Side-chain swaps in an antibody Fv against an acyl carrier protein

The starting design is an antibody Fv modelled against an acyl carrier protein from Streptosporangiaceae. Its heavy chain (HC) lies mainly along a target helix, and its light chain (LC) covers the start of that helix and the neighbouring loops.

Target: MLRERLAELVSKASGGDLAAADVLAADCSLPALGLNSLAYLRLIDMVETEFGCDVDLDGGYLDTLDGLAGHIAAHTGEDGDGEHSGGQRR

Starting design: VH: QVQLVQSGAEVKKPGASVKVSCKASGYTFTDYVIHWVRQAPGQGLEWMGYILIYTGKAKYNEKFRGKATMTSDTSASTAYMELSSLRSDDTAVYYCAREDEETDAFAYWGQGTTVTVSS VL: DIVMTQSPSTLSASVGDRVTITCKASQDILSYLAWYQQKPGKAPKLLISDASKLQSGVPSRFSGSGSGTEFTLTISSLQPDDFATYFCQQHYDIKFTFGQGTKLEIK

In silico complex, binder last:
Amino acid sequence: MLRERLAELVSKASGGDLAAADVLAADCSLPALGLNSLAYLRLIDMVETEFGCDVDLDGGYLDTLDGLAGHIAAHTGEDGDGEHSGGQRR
Amino acid sequence: QVQLVQSGAEVKKPGASVKVSCKASGYTFTDYVIHWVRQAPGQGLEWMGYILIYTGKAKYNEKFRGKATMTSDTSASTAYMELSSLRSDDTAVYYCAREDEETDAFAYWGQGTTVTVSS
Amino acid sequence: DIVMTQSPSTLSASVGDRVTITCKASQDILSYLAWYQQKPGKAPKLLISDASKLQSGVPSRFSGSGSGTEFTLTISSLQPDDFATYFCQQHYDIKFTFGQGTKLEIK
Repeated sequence: MLRERLAELVSKASGGDLAAADVLAADCSLPALGLNSLAYLRLIDMVETEFGCDVDLDGGYLDTLDGLAGHIAAHTGEDGDGEHSGGQRR
Repeated sequence: QVQLVQSGAEVKKPGASVKVSCKASGYTFTDYVIHWVRQAPGQGLEWMGYILIYTGKAKYNEKFRGKATMTSDTSASTAYMELSSLRSDDTAVYYCAREDEETDAFAYWGQGTTVTVSS
Repeated sequence: DIVMTQSPSTLSASVGDRVTITCKASQDILSYLAWYQQKPGKAPKLLISDASKLQSGVPSRFSGSGSGTEFTLTISSLQPDDFATYFCQQHYDIKFTFGQGTKLEIK
């Protein structure tokens, strides 16, 4: 499950300071959970490495688990946000 | 003790390029990120981007994408920033910085490298 | 981008004065705000992180407060060494942004 895997990556990036279960259960931003910027930069690298996608610092999706999940899903060929020219197939 | 020592001042003509170095000491270089910040004469501070030393991957503030290239040499504990196609408005002091161990604020700064672009 | 706006742009004060500098963020940044001091020809020096956390070696006359969108730096009794330019910086977003600076001058 993409959200569960991302929560594991957040936990790893934090050096274990944030438990994956707590990240999954949260309804707030990653900074509000206490993810510091060093851990955040590690998370970006882990996401790019694991999913083969480019993370845009200006994209506006970086501060939540669901925002990151949506960005990754768009790069796996499923496009739900309507921004890409190729569009989603029915 | 953490220390960042930058290369010396540069005077360049428009169209040239320049490569600024930032030598780190007093910590495990690959455990941290190096950020680059510029300050035009009499102006404020502007974040340019970072390089994650462990992977060698850089990310840029969009304003500097295509202008700046950030690299590192882990064997020399040195980060680099290259500015290409220099223009007079690239005249600034360029700093490297590293984040604090506990918070994300920039606790450690190089002394700055003045780049002057004039015809 | 998160825009950081400092006030005042210039502040004149005397040794012993209590000084307050304000920084406003264009959106909620929680407590992810840092304050830097910069003297001419020198790199910025970190004073405060996380809105109120004083860096090691920074004199206790410096303090920070605030959360959300409005933050203050206070110097309780101004010393000669404190005349400098002060910058706030948000560290909520990975794309870091700085305030334009406040120059603190001797009166």

Numbering is sequential along each chain. Binder side chains gather around target L38, L41 and L57, while HC lysines meet the acidic target residues D45, E48 and D54. All structures and outcomes here are computed rather than measured. Each candidate is built on the baseline, the best design so far, and its swaps are kept only if it improves on that baseline.

LC Y92F removes the hydroxyl from a tyrosine that rests on target P31 and hydrogen-bonds to target D63. The mutant is predicted to bind less avidly than the baseline. It has no reliable modelled pose, but since the ring remains, the hydroxyl probably matters.

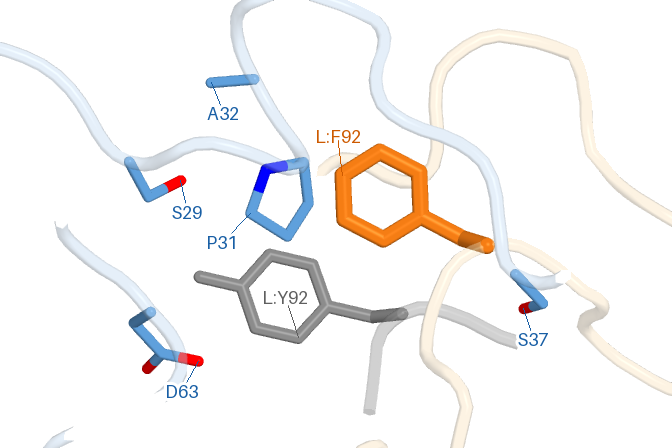
LC Y92F near target S29, P31 and D63, with the old side chain gray, the new one orange and target residues blue. Dashes in these pictures mark polar contacts in a single prediction; the text counts only contacts that most of the models share.

HC D31Y replaces an aspartate whose backbone hydrogen-bonds to target R42. Predicted affinity goes down. The pose is uncertain, and a backbone contact alone does not explain the side-chain preference.

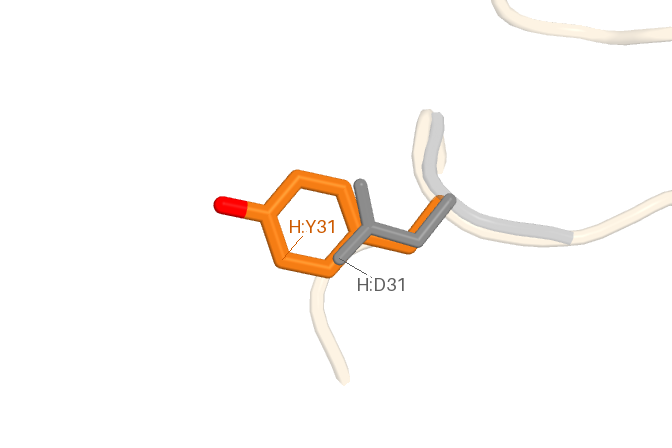
Close-up of HC D31Y, with no target residue near enough to draw.

HC E99L replaces a glutamate lying against target L38, while LC H91N replaces a histidine with no stable contact. Together they raise predicted affinity, and both enter the baseline. HC L99 keeps the L38 contact, HC E101 joins it, and the LC N91 backbone hydrogen-bonds to target S37. Leucine plausibly suits a nonpolar neighbour better than glutamate does, though neither swap can be credited alone.

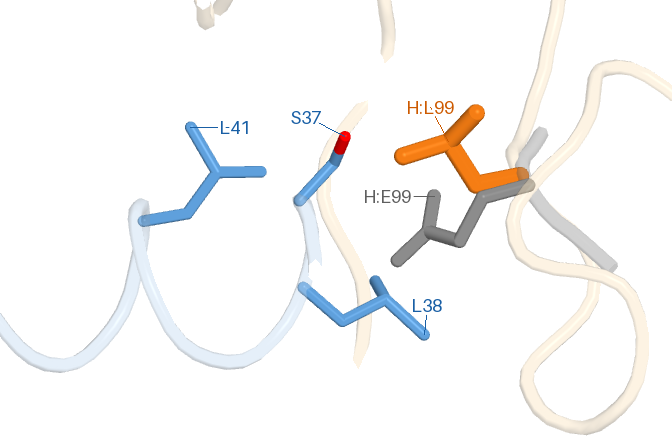
HC E99L beside target S37, L38 and L41.

HC K57F removes a lysine that now forms a salt bridge with target E48. With this swap, the binder is expected to bind less avidly. The ring lies against target I44, D45 and E48, apparently a poor substitute for charge pairing on so acidic a patch.

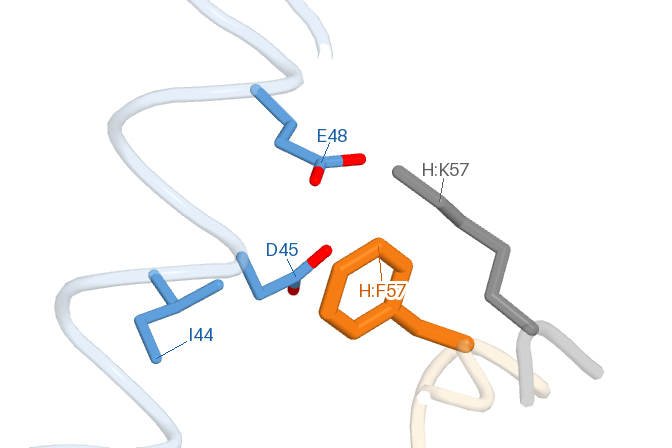
HC K57F beside target I44, D45 and E48.

LC I94E puts an acid where isoleucine touches target S37, L41 and L57. If it is introduced, binding is expected to weaken sharply. No dependable pose emerges, and the likely cost is burying a charge among leucines.

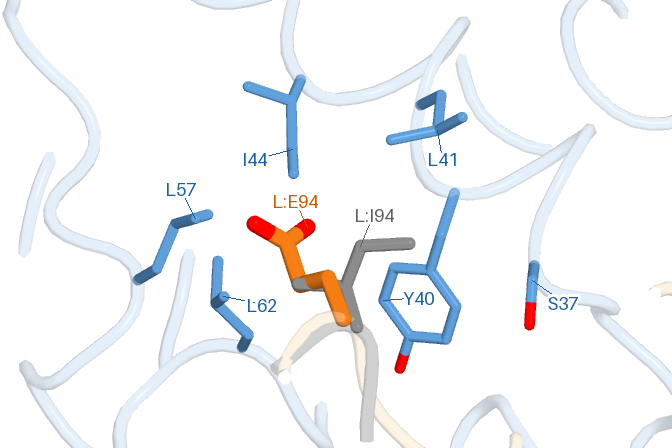
LC I94E laid onto the baseline pose, near target S37, L41 and L57.

HC D104H comes with LC Y92I. The aspartate hydrogen-bonds to target S37 and the backbone of S37 and L38; the tyrosine bonds to target S29 and rests on P31. This mutant is predicted to bind less avidly than the baseline. Histidine bonds to target N36 instead, while isoleucine keeps P31 and gains a backbone bond to S37. Either residue's lost hydrogen bonds could be responsible.

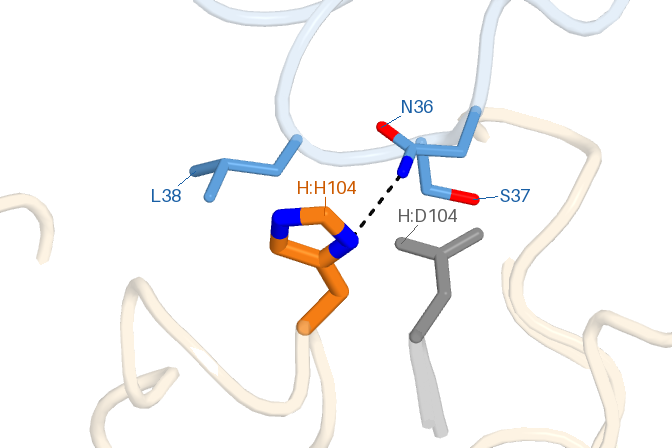
HC D104H beside target N36, S37 and L38.

LC Y92M changes only the tyrosine that meets target S29 and P31. Predicted affinity falls. Methionine still touches P31 but makes no bond to S29, again suggesting that nonpolar contact is only part of the tyrosine's job.

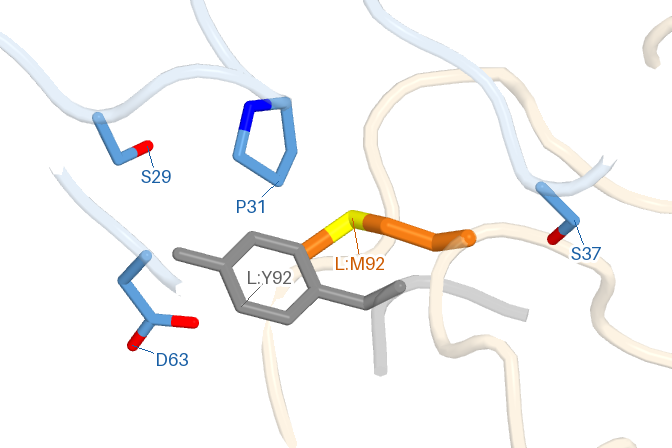
LC Y92M near target S29, P31 and D63.

HC D104S shortens the aspartate that holds target S37 and L38. The swap lowers computed affinity. Serine bonds to target N36 and the L38 backbone but loses the bonds to S37. A carboxylate probably fits better because the start of a helix exposes backbone NH groups and carries a partial positive charge.

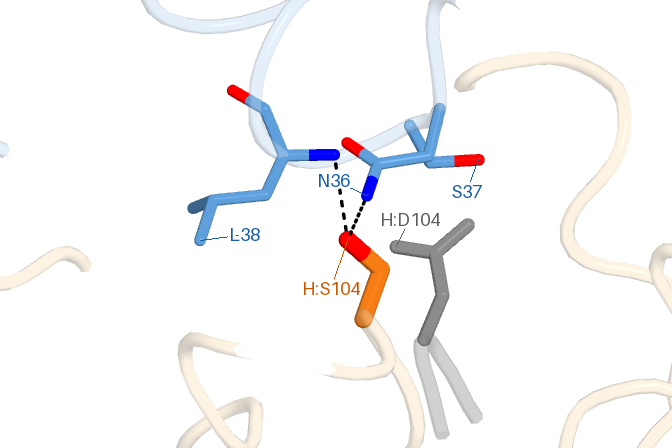
HC D104S beside target N36, S37 and L38.

LC N91G and LC I94V trim an asparagine whose backbone bonds to target S37 and an isoleucine touching target S37, L41 and L57. The candidate is predicted to bind much as before, so the baseline stands. Glycine only grazes S37, and valine settles against target Y40 and L41, perhaps preserving enough nonpolar contact.

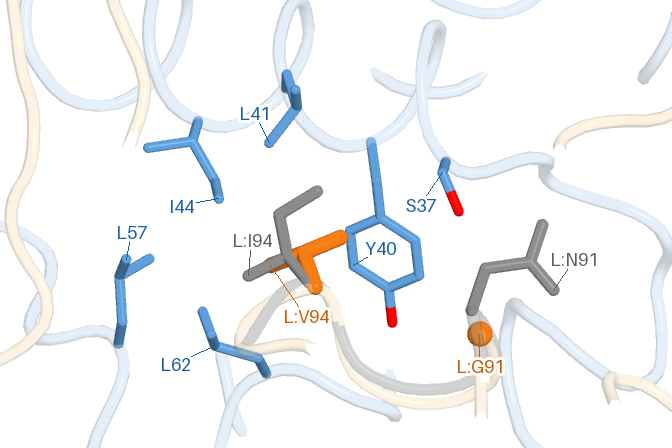
LC N91G and I94V near target S37, Y40, L41 and L57.

LC Y32D and LC Y92V replace both tyrosines on target P31, which hydrogen-bond to its backbone and to target S29, respectively. With both introduced, binding is expected to weaken. Valine stays on P31, but aspartate finds no lasting partner. The lost rings and hydroxyls probably account for this, in unknown shares.

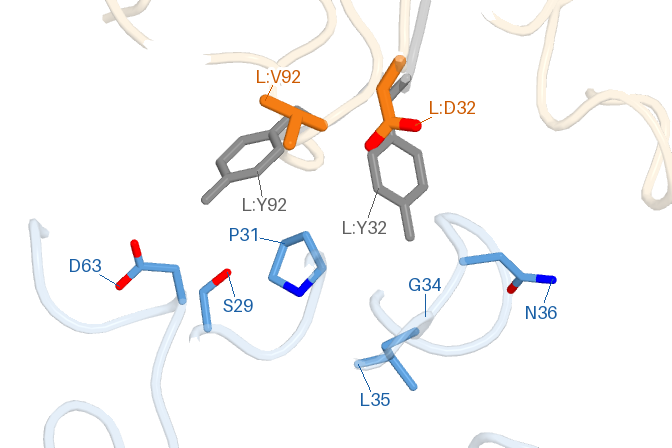
LC Y32D and Y92V near target S29, P31 and N36.

HC D100V changes a residue that only brushes target L38, and LC I94S changes the isoleucine on target S37, L41 and L57. The mutant is predicted to bind far less avidly than the baseline. It cannot be placed with confidence. The resemblance to LC I94E points to lost nonpolar contact, although the HC swap may contribute.

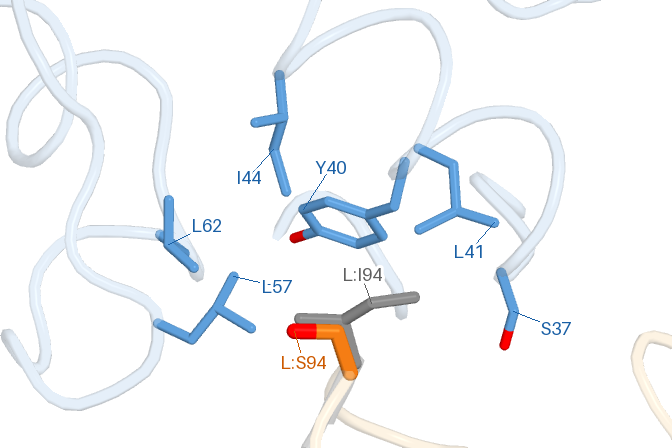
LC I94S laid onto the baseline pose, near target S37, L41 and L57.

LC L30G removes a side chain resting on target A32. Predicted affinity drops. Glycine makes no consistent contact, and hydrogen bonds from LC N91, LC Y92 and HC D104 disappear, so the leucine may help seat the wider interface.

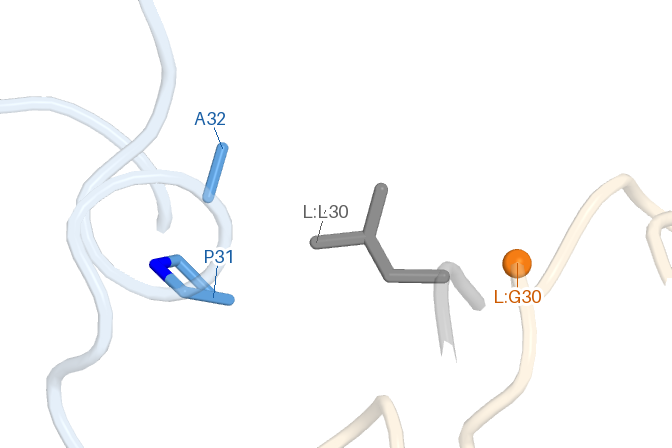
LC L30G beside target P31 and A32.

LC N91T replaces the asparagine whose backbone bonds to target S37. The predicted effect is lower affinity. Threonine keeps that bond, but HC D104 loses its bond to the target L38 backbone. Since glycine is tolerated here alongside LC I94V, threonine's branching may be the difficulty.

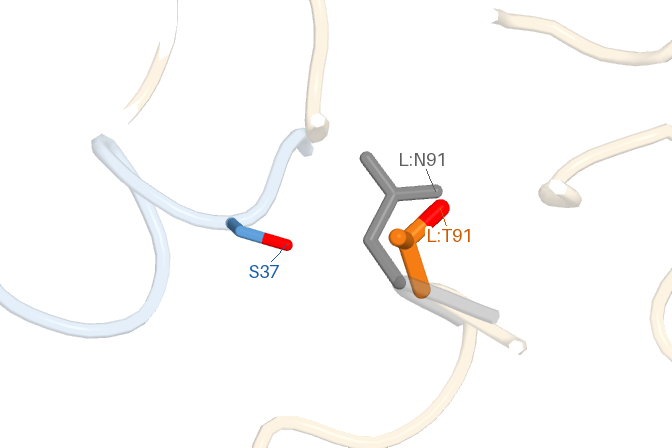
LC N91T beside target S37.

HC K57R changes the lysine paired with target E48, and LC I94V shortens the isoleucine on target S37, L41 and L57. With these swaps, predicted binding stays about the same, and neither is kept. Arginine reaches target D45, E48 and T49, while valine touches target Y40, L41 and I44. Both preserve the original chemistry, though opposing effects could also cancel.

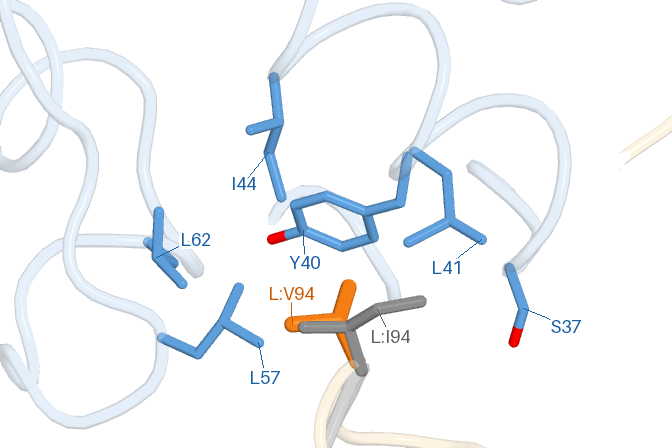
LC I94V near target Y40, L41 and I44.

HC D104Y puts a large ring in place of the aspartate bonded to target S37 and L38. If it is introduced, binding is expected to weaken greatly. No trustworthy pose results. Tyrosine probably both forfeits the carboxylate's bonds and crowds the start of the helix.

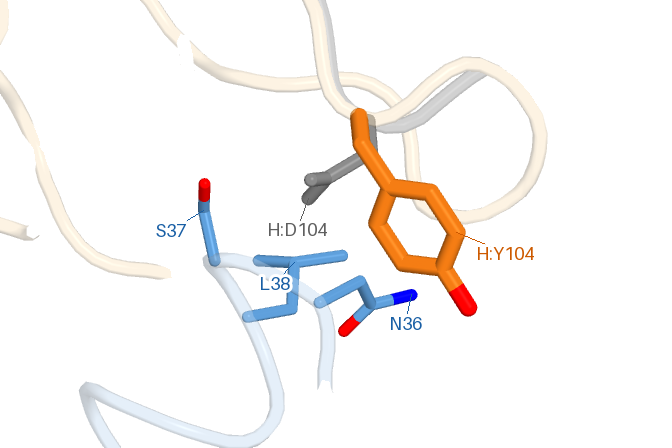
HC D104Y laid onto the baseline pose, near target N36, S37 and L38.

LC D93G replaces an aspartate with no persistent target contact. The mutant is predicted to bind more avidly, and it becomes the baseline. The glycine backbone hydrogen-bonds to target S37, suggesting that its flexibility lets the loop turn toward the target.

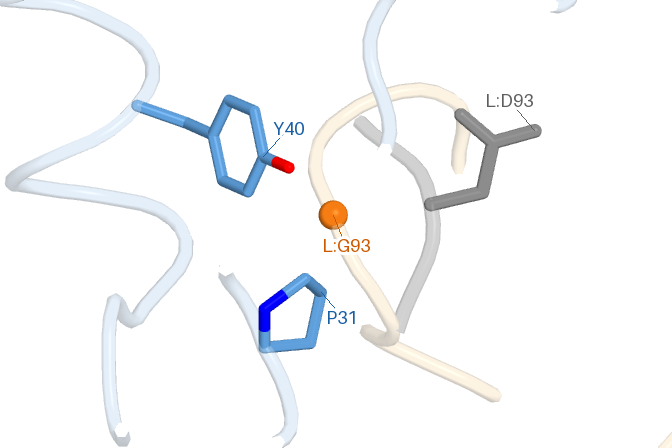
LC D93G near target P31 and Y40.

HC T55R lengthens a residue that scarcely reaches target D45. Predicted affinity goes up, and the swap joins the baseline. Arginine forms salt bridges with target D45 and E48, while HC K57 pairs with target D54. Its reach and positive charge likely suit this acidic face.

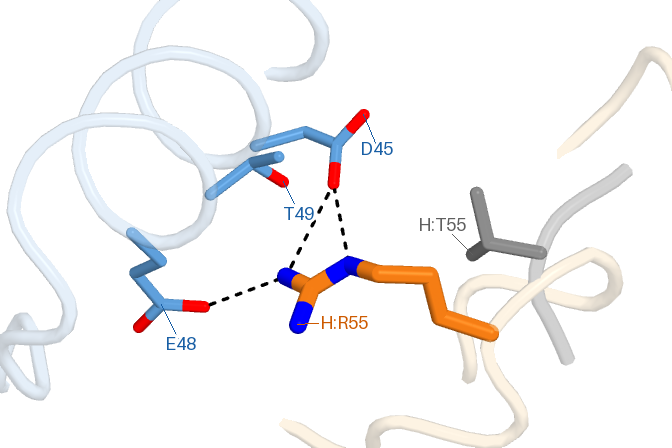
HC T55R beside target D45, E48 and T49.

LC G93N adds a side chain to the glycine bonded to target S37. This lowers modelled affinity. Asparagine loses the bond and finds no steady replacement. Since both it and aspartate trail glycine, backbone freedom or small size probably matters more than removing a charge.

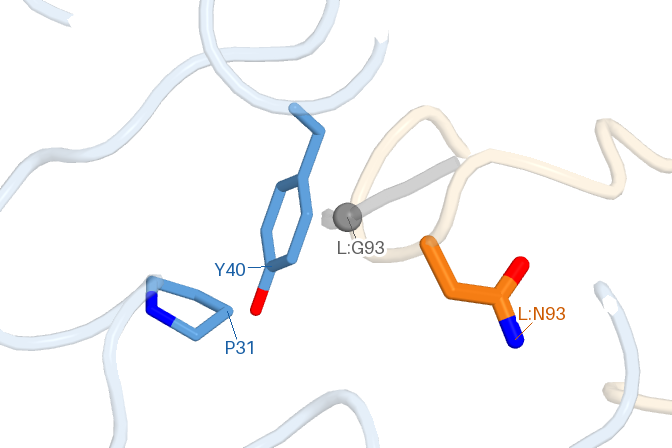
LC G93N near target P31 and Y40.

The best design carries HC T55R, HC E99L, LC H91N and LC D93G. It is predicted to bind far better than the start, and its interface is modelled with confidence.

Final design: VH: QVQLVQSGAEVKKPGASVKVSCKASGYTFTDYVIHWVRQAPGQGLEWMGYILIYRGKAKYNEKFRGKATMTSDTSASTAYMELSSLRSDDTAVYYCARLDEETDAFAYWGQGTTVTVSS VL: DIVMTQSPSTLSASVGDRVTITCKASQDILSYLAWYQQKPGKAPKLLISDASKLQSGVPSRFSGSGSGTEFTLTISSLQPDDFATYFCQQNYGIKFTFGQGTKLEIK

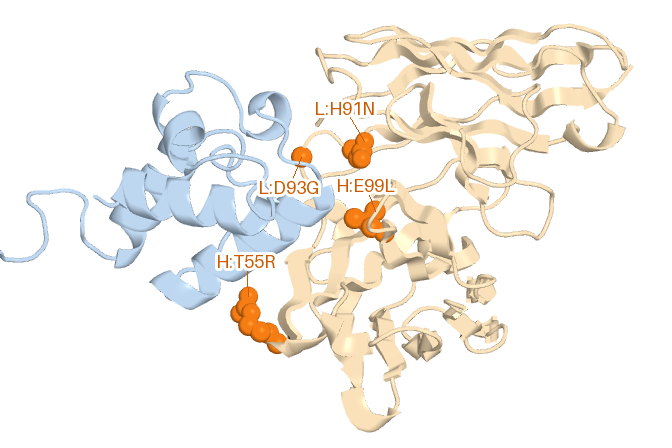
The final complex, with the target pale blue, the binder pale orange and side chains that differ from the start as orange spheres.

The predictions favor a binder that matches each part of this surface. At the start of the target helix, S37 and L38 are best served by aspartate at HC 104, with LC N91 and G93 offering backbone bonds to S37. The nonpolar patch around target L41 calls for isoleucine at LC 94, with valine tolerated in paired swaps. Leucine at HC 99 against target L38 is favored in combination with LC N91.

On the flanks, the target loop from S29 to A32 prefers tyrosine at LC 92, leucine at LC 30 and probably tyrosine at LC 32. The target acids D45, E48 and D54 prefer long, positive side chains at HC 55 and 57, supported in the model by HC K59. The predictions argue against polar or charged residues at LC 94, replacing HC D104 (above all with tyrosine), losing the hydroxyl at LC 92, aromatic swaps at HC 31 or 57, threonine at LC 91, and giving up glycine at LC 93.